The target is a Sel1 repeat family protein from Gallionella sp., or possibly one domain of it, and the binder is a nanobody of 117 residues.

Target sequence: MWTRLTSPLWAGMLVFGLAAEVALATPEEDVAKANQLFEEADFKESTRLYLQAADQNYLPAQVHLGEMLMGGTEYNEAFGWFLTAAFQGDAAGQFNVGQMYLNGFGVEASPSKAFYWIKKAAEQDYLDAVRLLAASYRPVTEKSVEGQIDKGKSVEAESQLKNALGIEHNQEQADFWAAKLPALEKEARRLLKKVRDANEKKRAEEAEKAKEAQSKLLCGLKC

Starting nanobody: QVQLVESGGGLVQAGGSLRLSCAASGIKGNLFFMAWYRQDPGKQRALVARITALGTTTYDDSVKGRFTISRDNAKNTVHLQMNSLKPEDTAVYYCNAYSVLEIDEYWGQGTQVTVSS

Folding the sequences together gives this model.
């Protein structure tokens, strides 16, 4: 089966020649179809399309496949896909690799390696990474934990709990990363609202189509 | 070879309870989800409940609040606790599982649940 051994570059050159005469699915189109197939419970074909797109270095597919493997607790394989995306500069892949180093999922836990990858994601304004760095650099003080200080806790104990990345507290760095949060959080809320509005519109359109189909059925019975 | 073996089916009066169990053997790696489907006489199989390896659950609207799915990842088992059973719950119940790593879906042989009024 030499076609499976054909290099991506050679296959891409041949596909370009055929694509001028026959439209070929892009990795983005493959992922859209895979999402639909997953909702239809065609899990085998869905997974194959995600894998096909990921093998073509489509970053969203690599990250999604990593997330699926995480959901199945296949940590070694999930790490491989997130790392593949992370080395290509994908911020979500970088953050997930960092999280896996924090938790020891698929790799030996390492706060220093986690910091490396989370910092790379934060440098791309990945919101969760920026939040984590802002929190991790912030010194623990009696004021900063005032609502959390119970009898028997101390600033030193809380400082150790907040040092998951194993980095030294640094107010200048904490302020730098925290300063990014208002704009990033505003954009995240805007995008979430946009998704919710689109879903509401879709549900309304589906409800109207269902209402029209029912009216046509009833009309067919009486008309 | 992967096998899913259901147990716990049977006859029960309306309002009663049953607990279905399914054990998976021969698995390479882990199961992404385990699920219960049911097939009413003369109909296609329909999802009842699904649970991922991380514990995320999905229920058909007709069973929400009455049925609870759970799994034991170490034993590769899934359970369906069925409470407040109705005659409409009468069906063959099938265990189902999916492996992302193997890109493969598995089915049990089914177990009959009969709810008498």
């Amino acid at each position: 089966m030499w076609t499976r051994l054909t290099s991506p570059l050679w296959a891409g050159m041949l596909v370009f020649g055929l694509a001028a005469e026959v439209a070929l699915a892009t990795p983005e189109e493959d992922v859209a179809k895979a999402n639909q197939l997953f909702e239809e419970a065609d899990f085998k074909e869905s997974t194959r399309l995600y894998l096909q797109a990921a093998d073509q270095n489509y970053l969203p597919a690599q990250v999604h496949l990593g997330e699926m493997l995480m959901g199945g607790t296949e940590y070694n394989e999930a790490f491989g896909w997130f790392l593949t995306a992370a080395f290509q500069g994908d911020a979500a892949g970088q953050f997930n690799v960092g999280q896996m180093y924090l938790n020891g999922f698929g790799v030996e836990a390492s706060p220093s390696k986690a910091f490396y990858w989370i910092k790379k994601a934060a440098e791309q304004d990945y919101l969760d990474a920026v939040r984590l760095l802002a929190a991790s650099y912030r010194p623990v003080t009696e004021k900063s934990v005032e609502g959390q200080i119970d009898k028997g806790k101390s600033v030193e104990a809380e400082s150790q709990l907040k040092n998951a990345l194993g980095i030294e507290h640094n107010q200048e760095q904490a302020d730098f990363w925290a300063a990014k949060l208002p704009a990033l959080e505003k954009e995240a809320r805007r995008l979430l609202k946009k998704v919710r509005d689109a879903n509401e519109k879709k549900r309304a359109e589906e409800a109207e189509k269902a209402k029209e189909a029912q009216s046509k059925l009833l009309c067919g019975l009486k008309c | 070879q992967v096998q899913l073996v259901e147990s716990g089916g049977g006859l029960v009066q309306a309002g009663g309870s049953l607990r279905l169990s399914c054990a998976a053997s021969g698995i390479k790696g882990n199961l992404f989800f385990m699920a219960w489907y049911r097939q009413d006489p003369g109909k296609q199989r329909a999802l009842v409940a699904r649970i991922t390896a991380l514990g995320t659950t999905t229920y058909d609207d007709s069973v929400k609040g009455r049925f609870t799915i759970s799994r034991d990842n170490a034993k590769n088992t899934v359970h369906l606790q069925m409470n407040s059973l109705k005659p409409e719950d009468t069906a063959v119940y099938y265990c189902n599982a999916y492996s992302v790593l193997e890109i493969d879906e598995y089915w049990g042989q089914g177990t009959q649940v009969t709810v008498s009024s």

Numbering runs sequentially along each chain, with no antibody scheme. The target's site is mostly helical. It includes nonpolar F38, F43 and L69, polar K44 and T47, a stretch formed by G71, G72 and T73, and acidic E74 and E77. Nothing here is measured: the structures are computed, and every binding outcome is inferred from them. Each variant is compared with the working design, the best so far, and every swap is on the nanobody.

Problem: V100 in CDR3 rests against target L69. Before I put V100W on the order sheet, is it predicted to hurt binding?

Solution: Yes, predicted binding suffers, so valine stays. The variant has no reliably modelled pose; tryptophan may be too bulky for the space beside target L69.

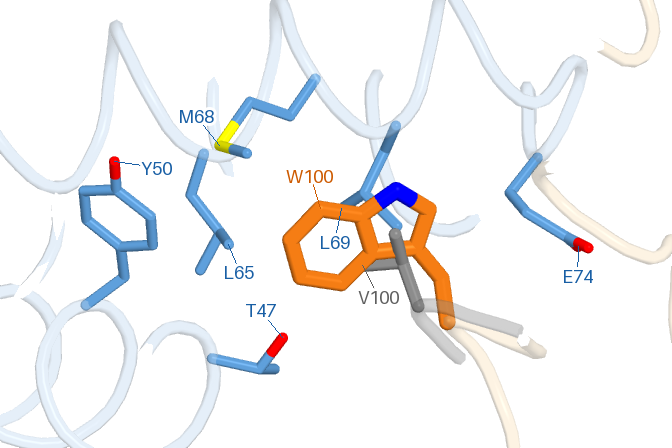
V100W near target M68, L69 and E74, with the old side chain in gray, the new one in orange and target residues in blue. In every panel, a dashed line is a polar contact in that particular model; a bond that most other predictions lack is treated as absent in the text.

Problem: R50 in CDR2 lies against target F43. In which direction does R50F push predicted binding?

Solution: Sharply downward, and the swap is dropped. The complex becomes uncertain. Arginine can lay its flat, charged tip on an aromatic ring, and phenylalanine may lack the reach or charge to replace it.

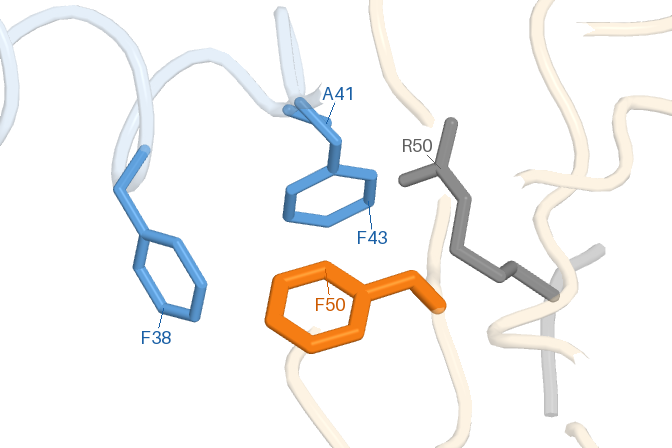
R50F with target F38, A41 and F43.

Problem: A53 in CDR2 touches target G72. Does A53S favour or disfavour binding in the prediction?

Solution: It strongly disfavours predicted binding, so alanine remains. No dependable pose emerges. The added hydroxyl may be buried against the target without a hydrogen-bond partner.

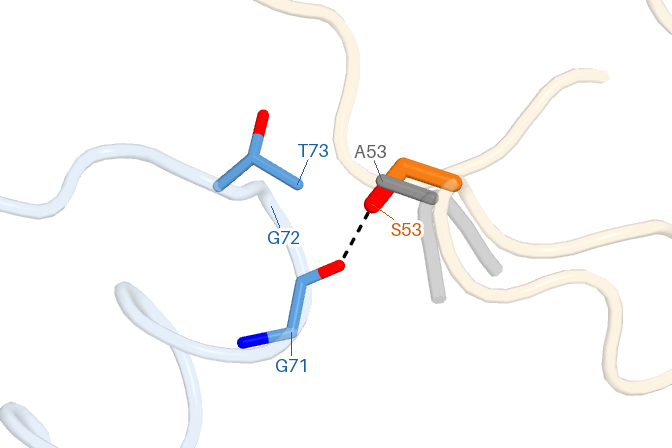
A53S beside target G71, G72 and T73.

Problem: G29 in CDR1 only grazes target E74. If G29R were the only difference from the working design, would predicted binding remain the same?

Solution: Yes, about the same, and glycine is retained. R29 forms salt bridges with target E74 and E77, while binder N30 gains a hydrogen bond to the target G72 backbone and binder L101 reaches target L69. However, binder F32 loses target G72, and binder D104 loses its salt bridge to target K44. The gains and losses plausibly cancel.

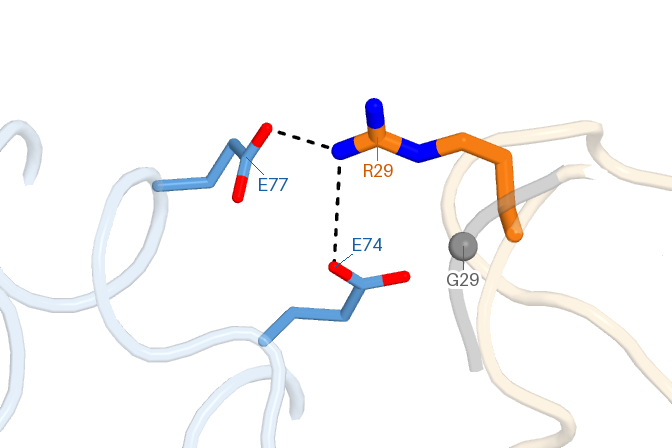
G29R with target E74 and E77.

Problem: T52 in CDR2 has no consistent contact with the target. True or false: T52S strengthens predicted binding?

Solution: False; predicted binding is essentially unchanged, and the working design stands. Serine makes no lasting contact either, so the missing methyl group probably matters little.

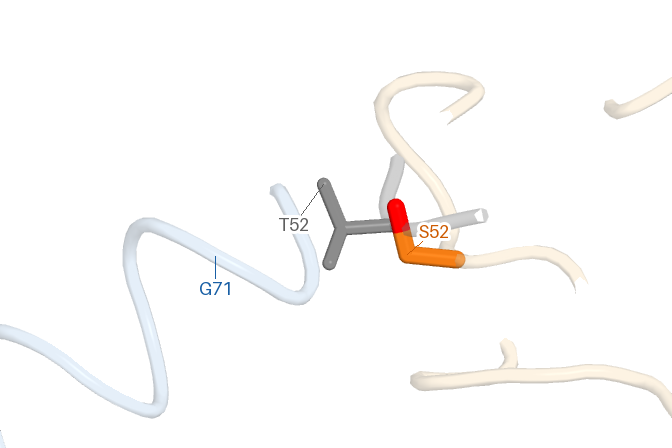
T52S near target G71.

Problem: L54 in CDR2 covers target G71 and T73. Before I order L54H, should I expect it to hurt binding?

Solution: Yes, computed binding weakens, and leucine stays. The variant cannot be placed with confidence. A polar, rigid ring may fit this stretch less well than leucine's nonpolar branch.

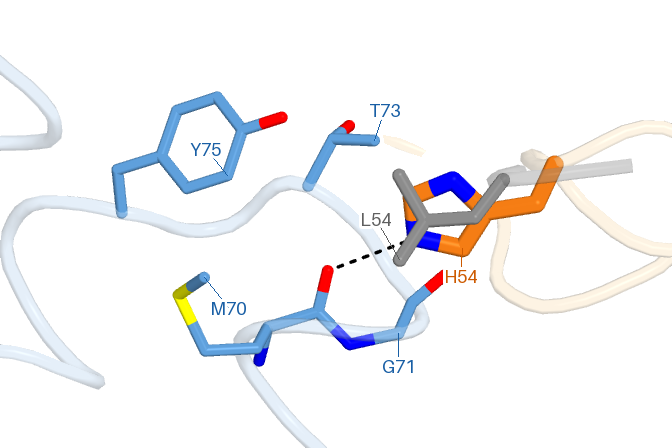
L54H with target M70, G71, T73 and Y75.

Problem: F32 in CDR1 sits against target F38, G71 and G72. Which way does F32I move predicted binding?

Solution: Far downward, so it is set aside. The pose is unresolved. Glycines leave the target backbone accessible to a flat ring, and branched isoleucine probably cannot cover it in the same way.

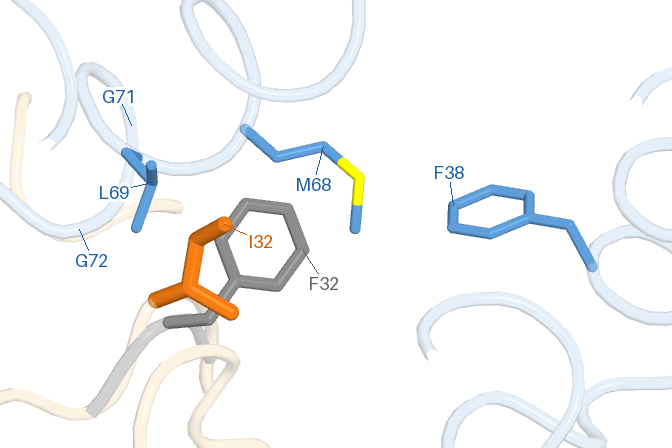
F32I among target F38, M68, G71 and G72.

Problem: F33 in CDR1 meets target F43. Is F33I expected to favour or disfavour binding?

Solution: It heavily disfavours modelled binding and is not kept. No trustworthy pose results. Ring-to-ring packing may matter here, since staying hydrophobic is not enough.

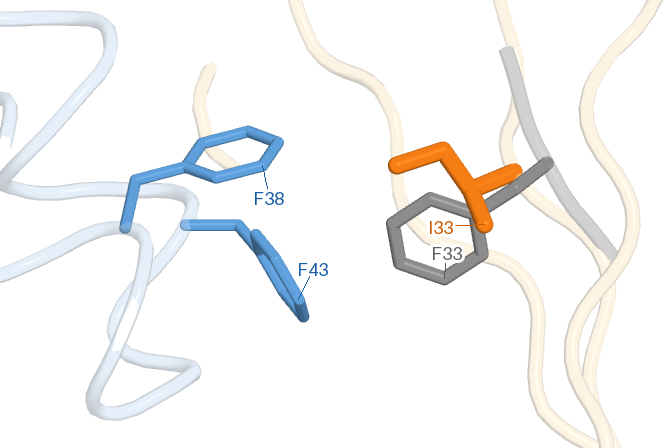
F33I laid onto the earlier design's pose, with target F38 and F43.

Problem: In CDR1, K28 has no stable target contact and F32 touches target F38, G71 and G72; in CDR3, V100 touches target L69. If K28T, F32Y and V100I were the only differences, would predicted binding remain the same?

Solution: No, it would increase, and all three swaps enter the working design. T28 still has no stable contact. Y32 and I100 keep their predecessors' partners, and each adds target M68. Modest growth that preserves each side chain's character may fill the interface better, but no single swap can take the credit.

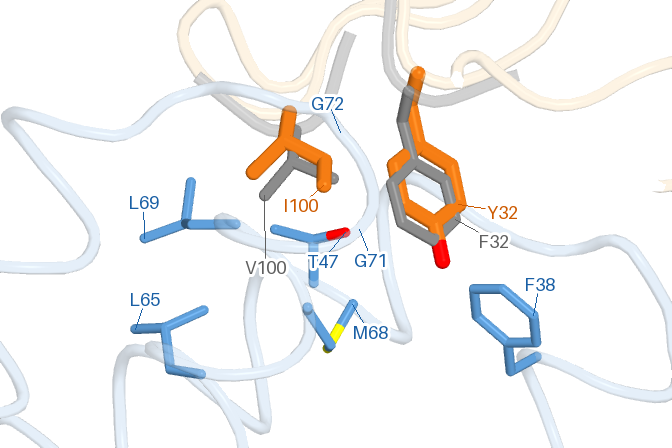
F32Y and V100I with target F38, M68, L69, G71 and G72.

Problem: Binder R50 still leans on target F43. True or false: R50Q strengthens predicted binding?

Solution: False; predicted binding gets much weaker, and arginine stays. The variant has no convincing pose. Glutamine is polar but shorter and uncharged, which suggests that polarity alone cannot serve the target ring.

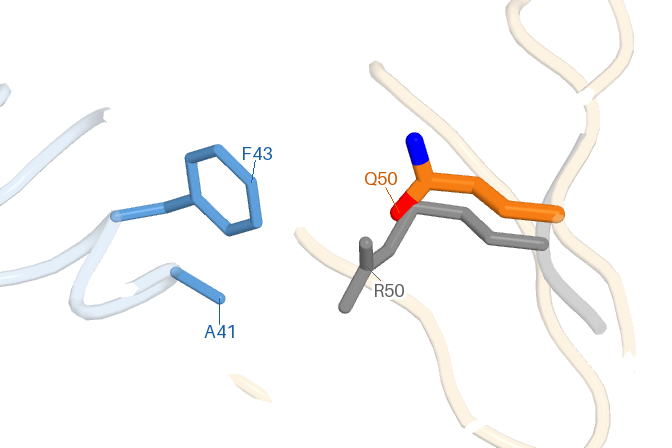
R50Q beside target A41 and F43.

Problem: Binder T52 has no regular partner on the target. Before T52K goes on the order sheet, is it predicted to hurt binding?

Solution: No, it is actually predicted to help, and K52 joins the working design. Lysine has no regular partner either, so contacts do not explain the gain. Longer-range attraction to acidic target residues is one possibility.

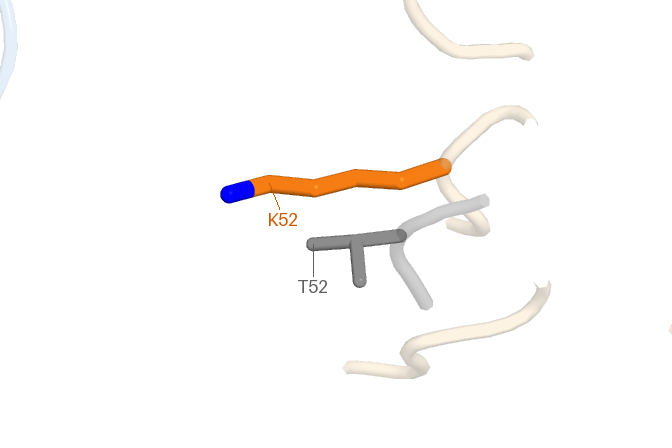
T52K, with no target residue close enough to be drawn.

Problem: Binder F33 touches target F43, binder A53 touches target G72, and L101 in CDR3 lies along target E74 and E77. In which direction do F33Q, A53L and L101W together push predicted binding?

Solution: Steeply downward, and none is carried forward. The pose is too uncertain to give contacts. Earlier variants cast suspicion on losing the ring at 33 and enlarging 53, but the effects cannot be separated.

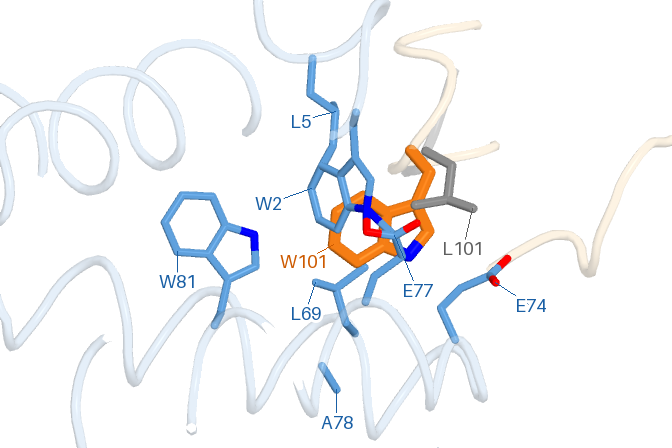
L101W laid onto the earlier design's pose, with target L69, E74, E77 and W81.

Problem: Binder R50 contacts target F43. Does R50V favour or disfavour modelled binding?

Solution: It disfavours modelled binding, so arginine remains. V50 has no sustained target contact, the pose shifts, and binder L54 loses target G71. Valine seems too short to reach the ring, a contact that may help position CDR2.

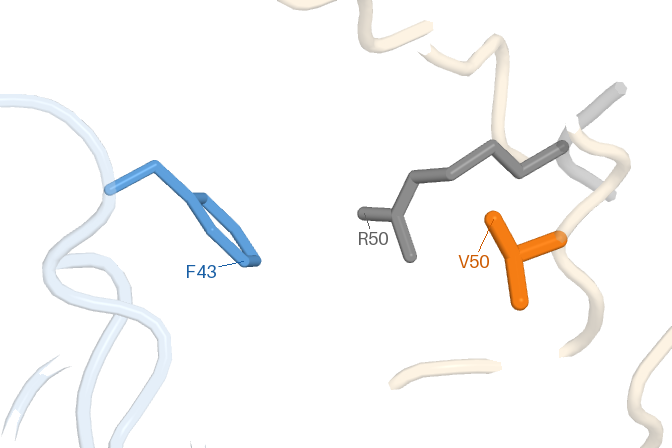
R50V with target F43.

Problem: N30 in CDR1 hydrogen-bonds to the backbone and side chain of target T73, and meets target E74 through packing and a backbone hydrogen bond. With N30I as the only difference, would predicted binding remain the same?

Solution: No, it would decrease greatly, and asparagine stays. I30 merely brushes target G72, T73 and E74. Its side chain cannot form hydrogen bonds, which probably costs the nanobody its hold on this loop.

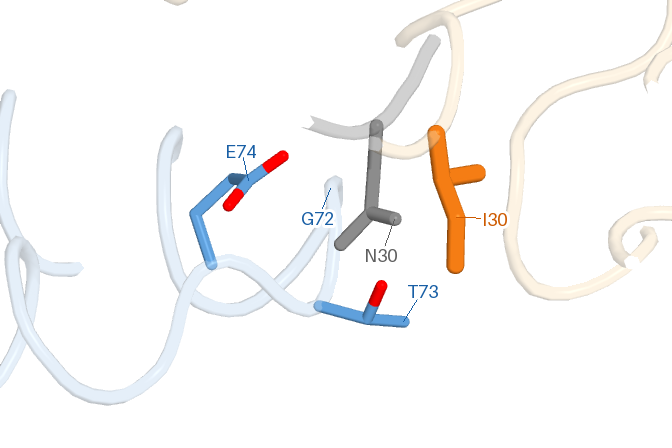
N30I beside target G72, T73 and E74.

Problem: I103 in CDR3 nestles against target K44 and T47. True or false: I103Y strengthens predicted binding?

Solution: False; predicted binding gets far weaker, and the swap is discarded. No reliable placement is found. Tyrosine's long ring may crowd the target helix where compact isoleucine fits.

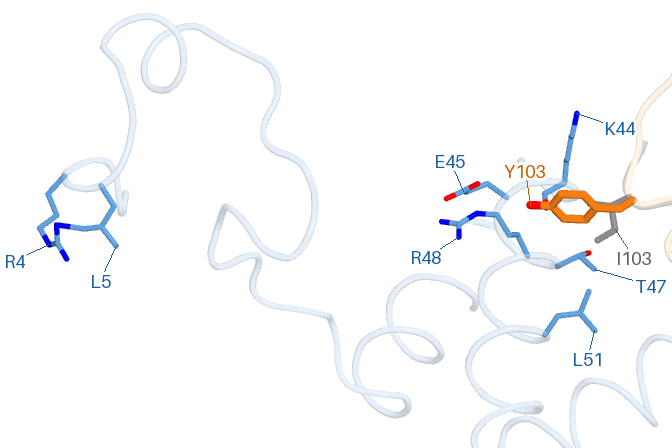
I103Y near target K44, T47, R48 and L51.

Problem: Binder F33 rests on target F43. Before I order F33Y, is it expected to hurt binding?

Solution: No, predicted binding improves, and Y33 enters the working design. It keeps target F43, which binder Y32 and K52 now also touch, while binder I100 gains target T47. In exchange, binder Y32 loses target F38, binder I103 loses target K44, and binder Y98 loses its hydrogen bond to the target F43 backbone. The new hydroxyl shows no hydrogen bond to the target, so the benefit may come from repacking around F43.

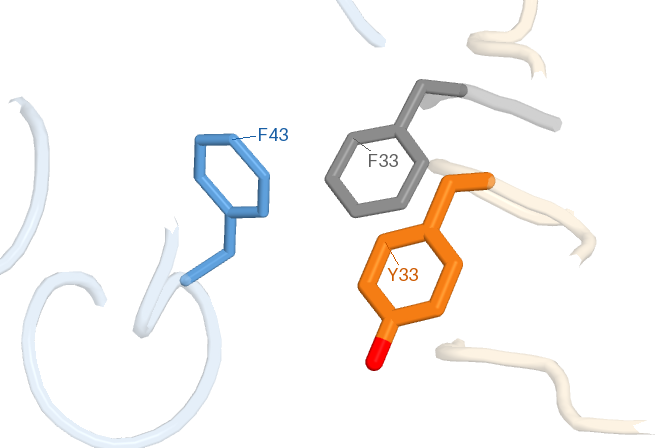
F33Y with target F43.

Problem: Binder N30 hydrogen-bonds to target T73 and E74, and binder R50 touches target F43. Y98 in CDR3 lies against target F43 and K44 and hydrogen-bonds to target T47. Which way do N30W, R50W and Y98Q together push predicted binding?

Solution: Far downward, leaving the working design unchanged. The complex cannot be modelled confidently. Positions 30 and 50 are already sensitive to single swaps, and Y98Q removes a ring, so any of the three could contribute.

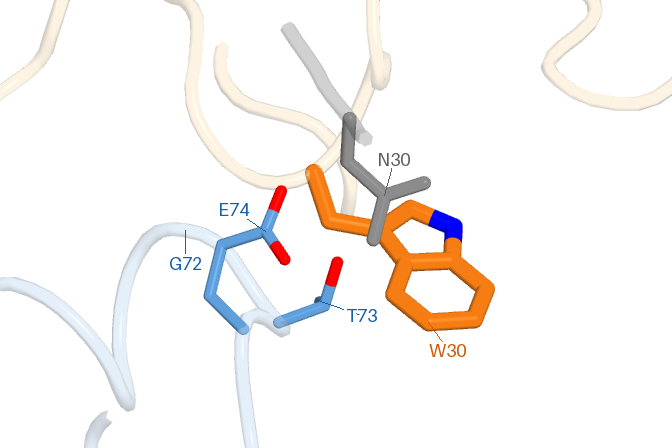
N30W laid onto the earlier design's pose, with target G72, T73 and E74.

The best design overall carries K28T, F32Y, F33Y, T52K and V100I. It is predicted to bind far better than the starting nanobody, with a confidently modelled interface.

Final nanobody: QVQLVESGGGLVQAGGSLRLSCAASGITGNLYYMAWYRQDPGKQRALVARIKALGTTTYDDSVKGRFTISRDNAKNTVHLQMNSLKPEDTAVYYCNAYSILEIDEYWGQGTQVTVSS

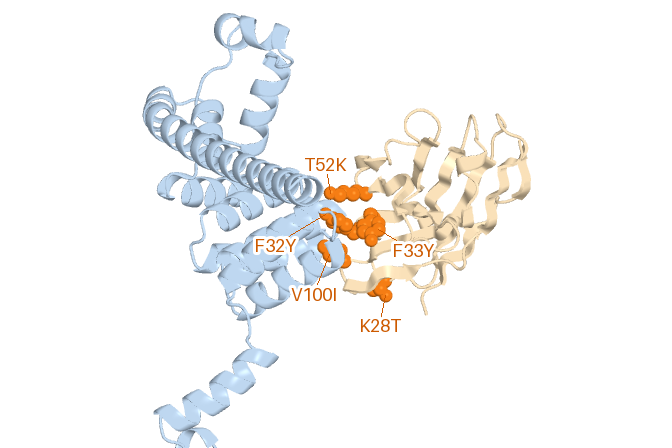
The whole final complex, with the target in pale blue, the binder in pale orange and side chains that differ from the start as orange spheres.

The predictions favour a binder that surrounds target F43 with rings and long, positively charged side chains: Y32, Y33, Y98, R50 and K52. They favour tyrosine over phenylalanine at 33, and arginine over every alternative tried at 50. Along target G71 to E74, they favour hydrogen-bonding asparagine at binder position 30, small alanine at 53 and nonpolar leucine at 54. In CDR3, medium-sized aliphatic side chains appear to suit the target, with I100 against target T47, M68 and L69, and I103 against target T47. Binder L101 touches target E74 and E77 and binder D104 pairs with target K44, though these two, like Y98, are never varied alone.

The predictions argue against replacing the binder's rings at 32 or 33 with branched side chains, putting large aromatics at 100 or 103, adding polarity at 53 or 54, or giving up N30 or R50. New salt bridges from position 29 bring no net predicted gain, whereas the favoured swaps at existing contacts keep the side chain's character and extend it only a little.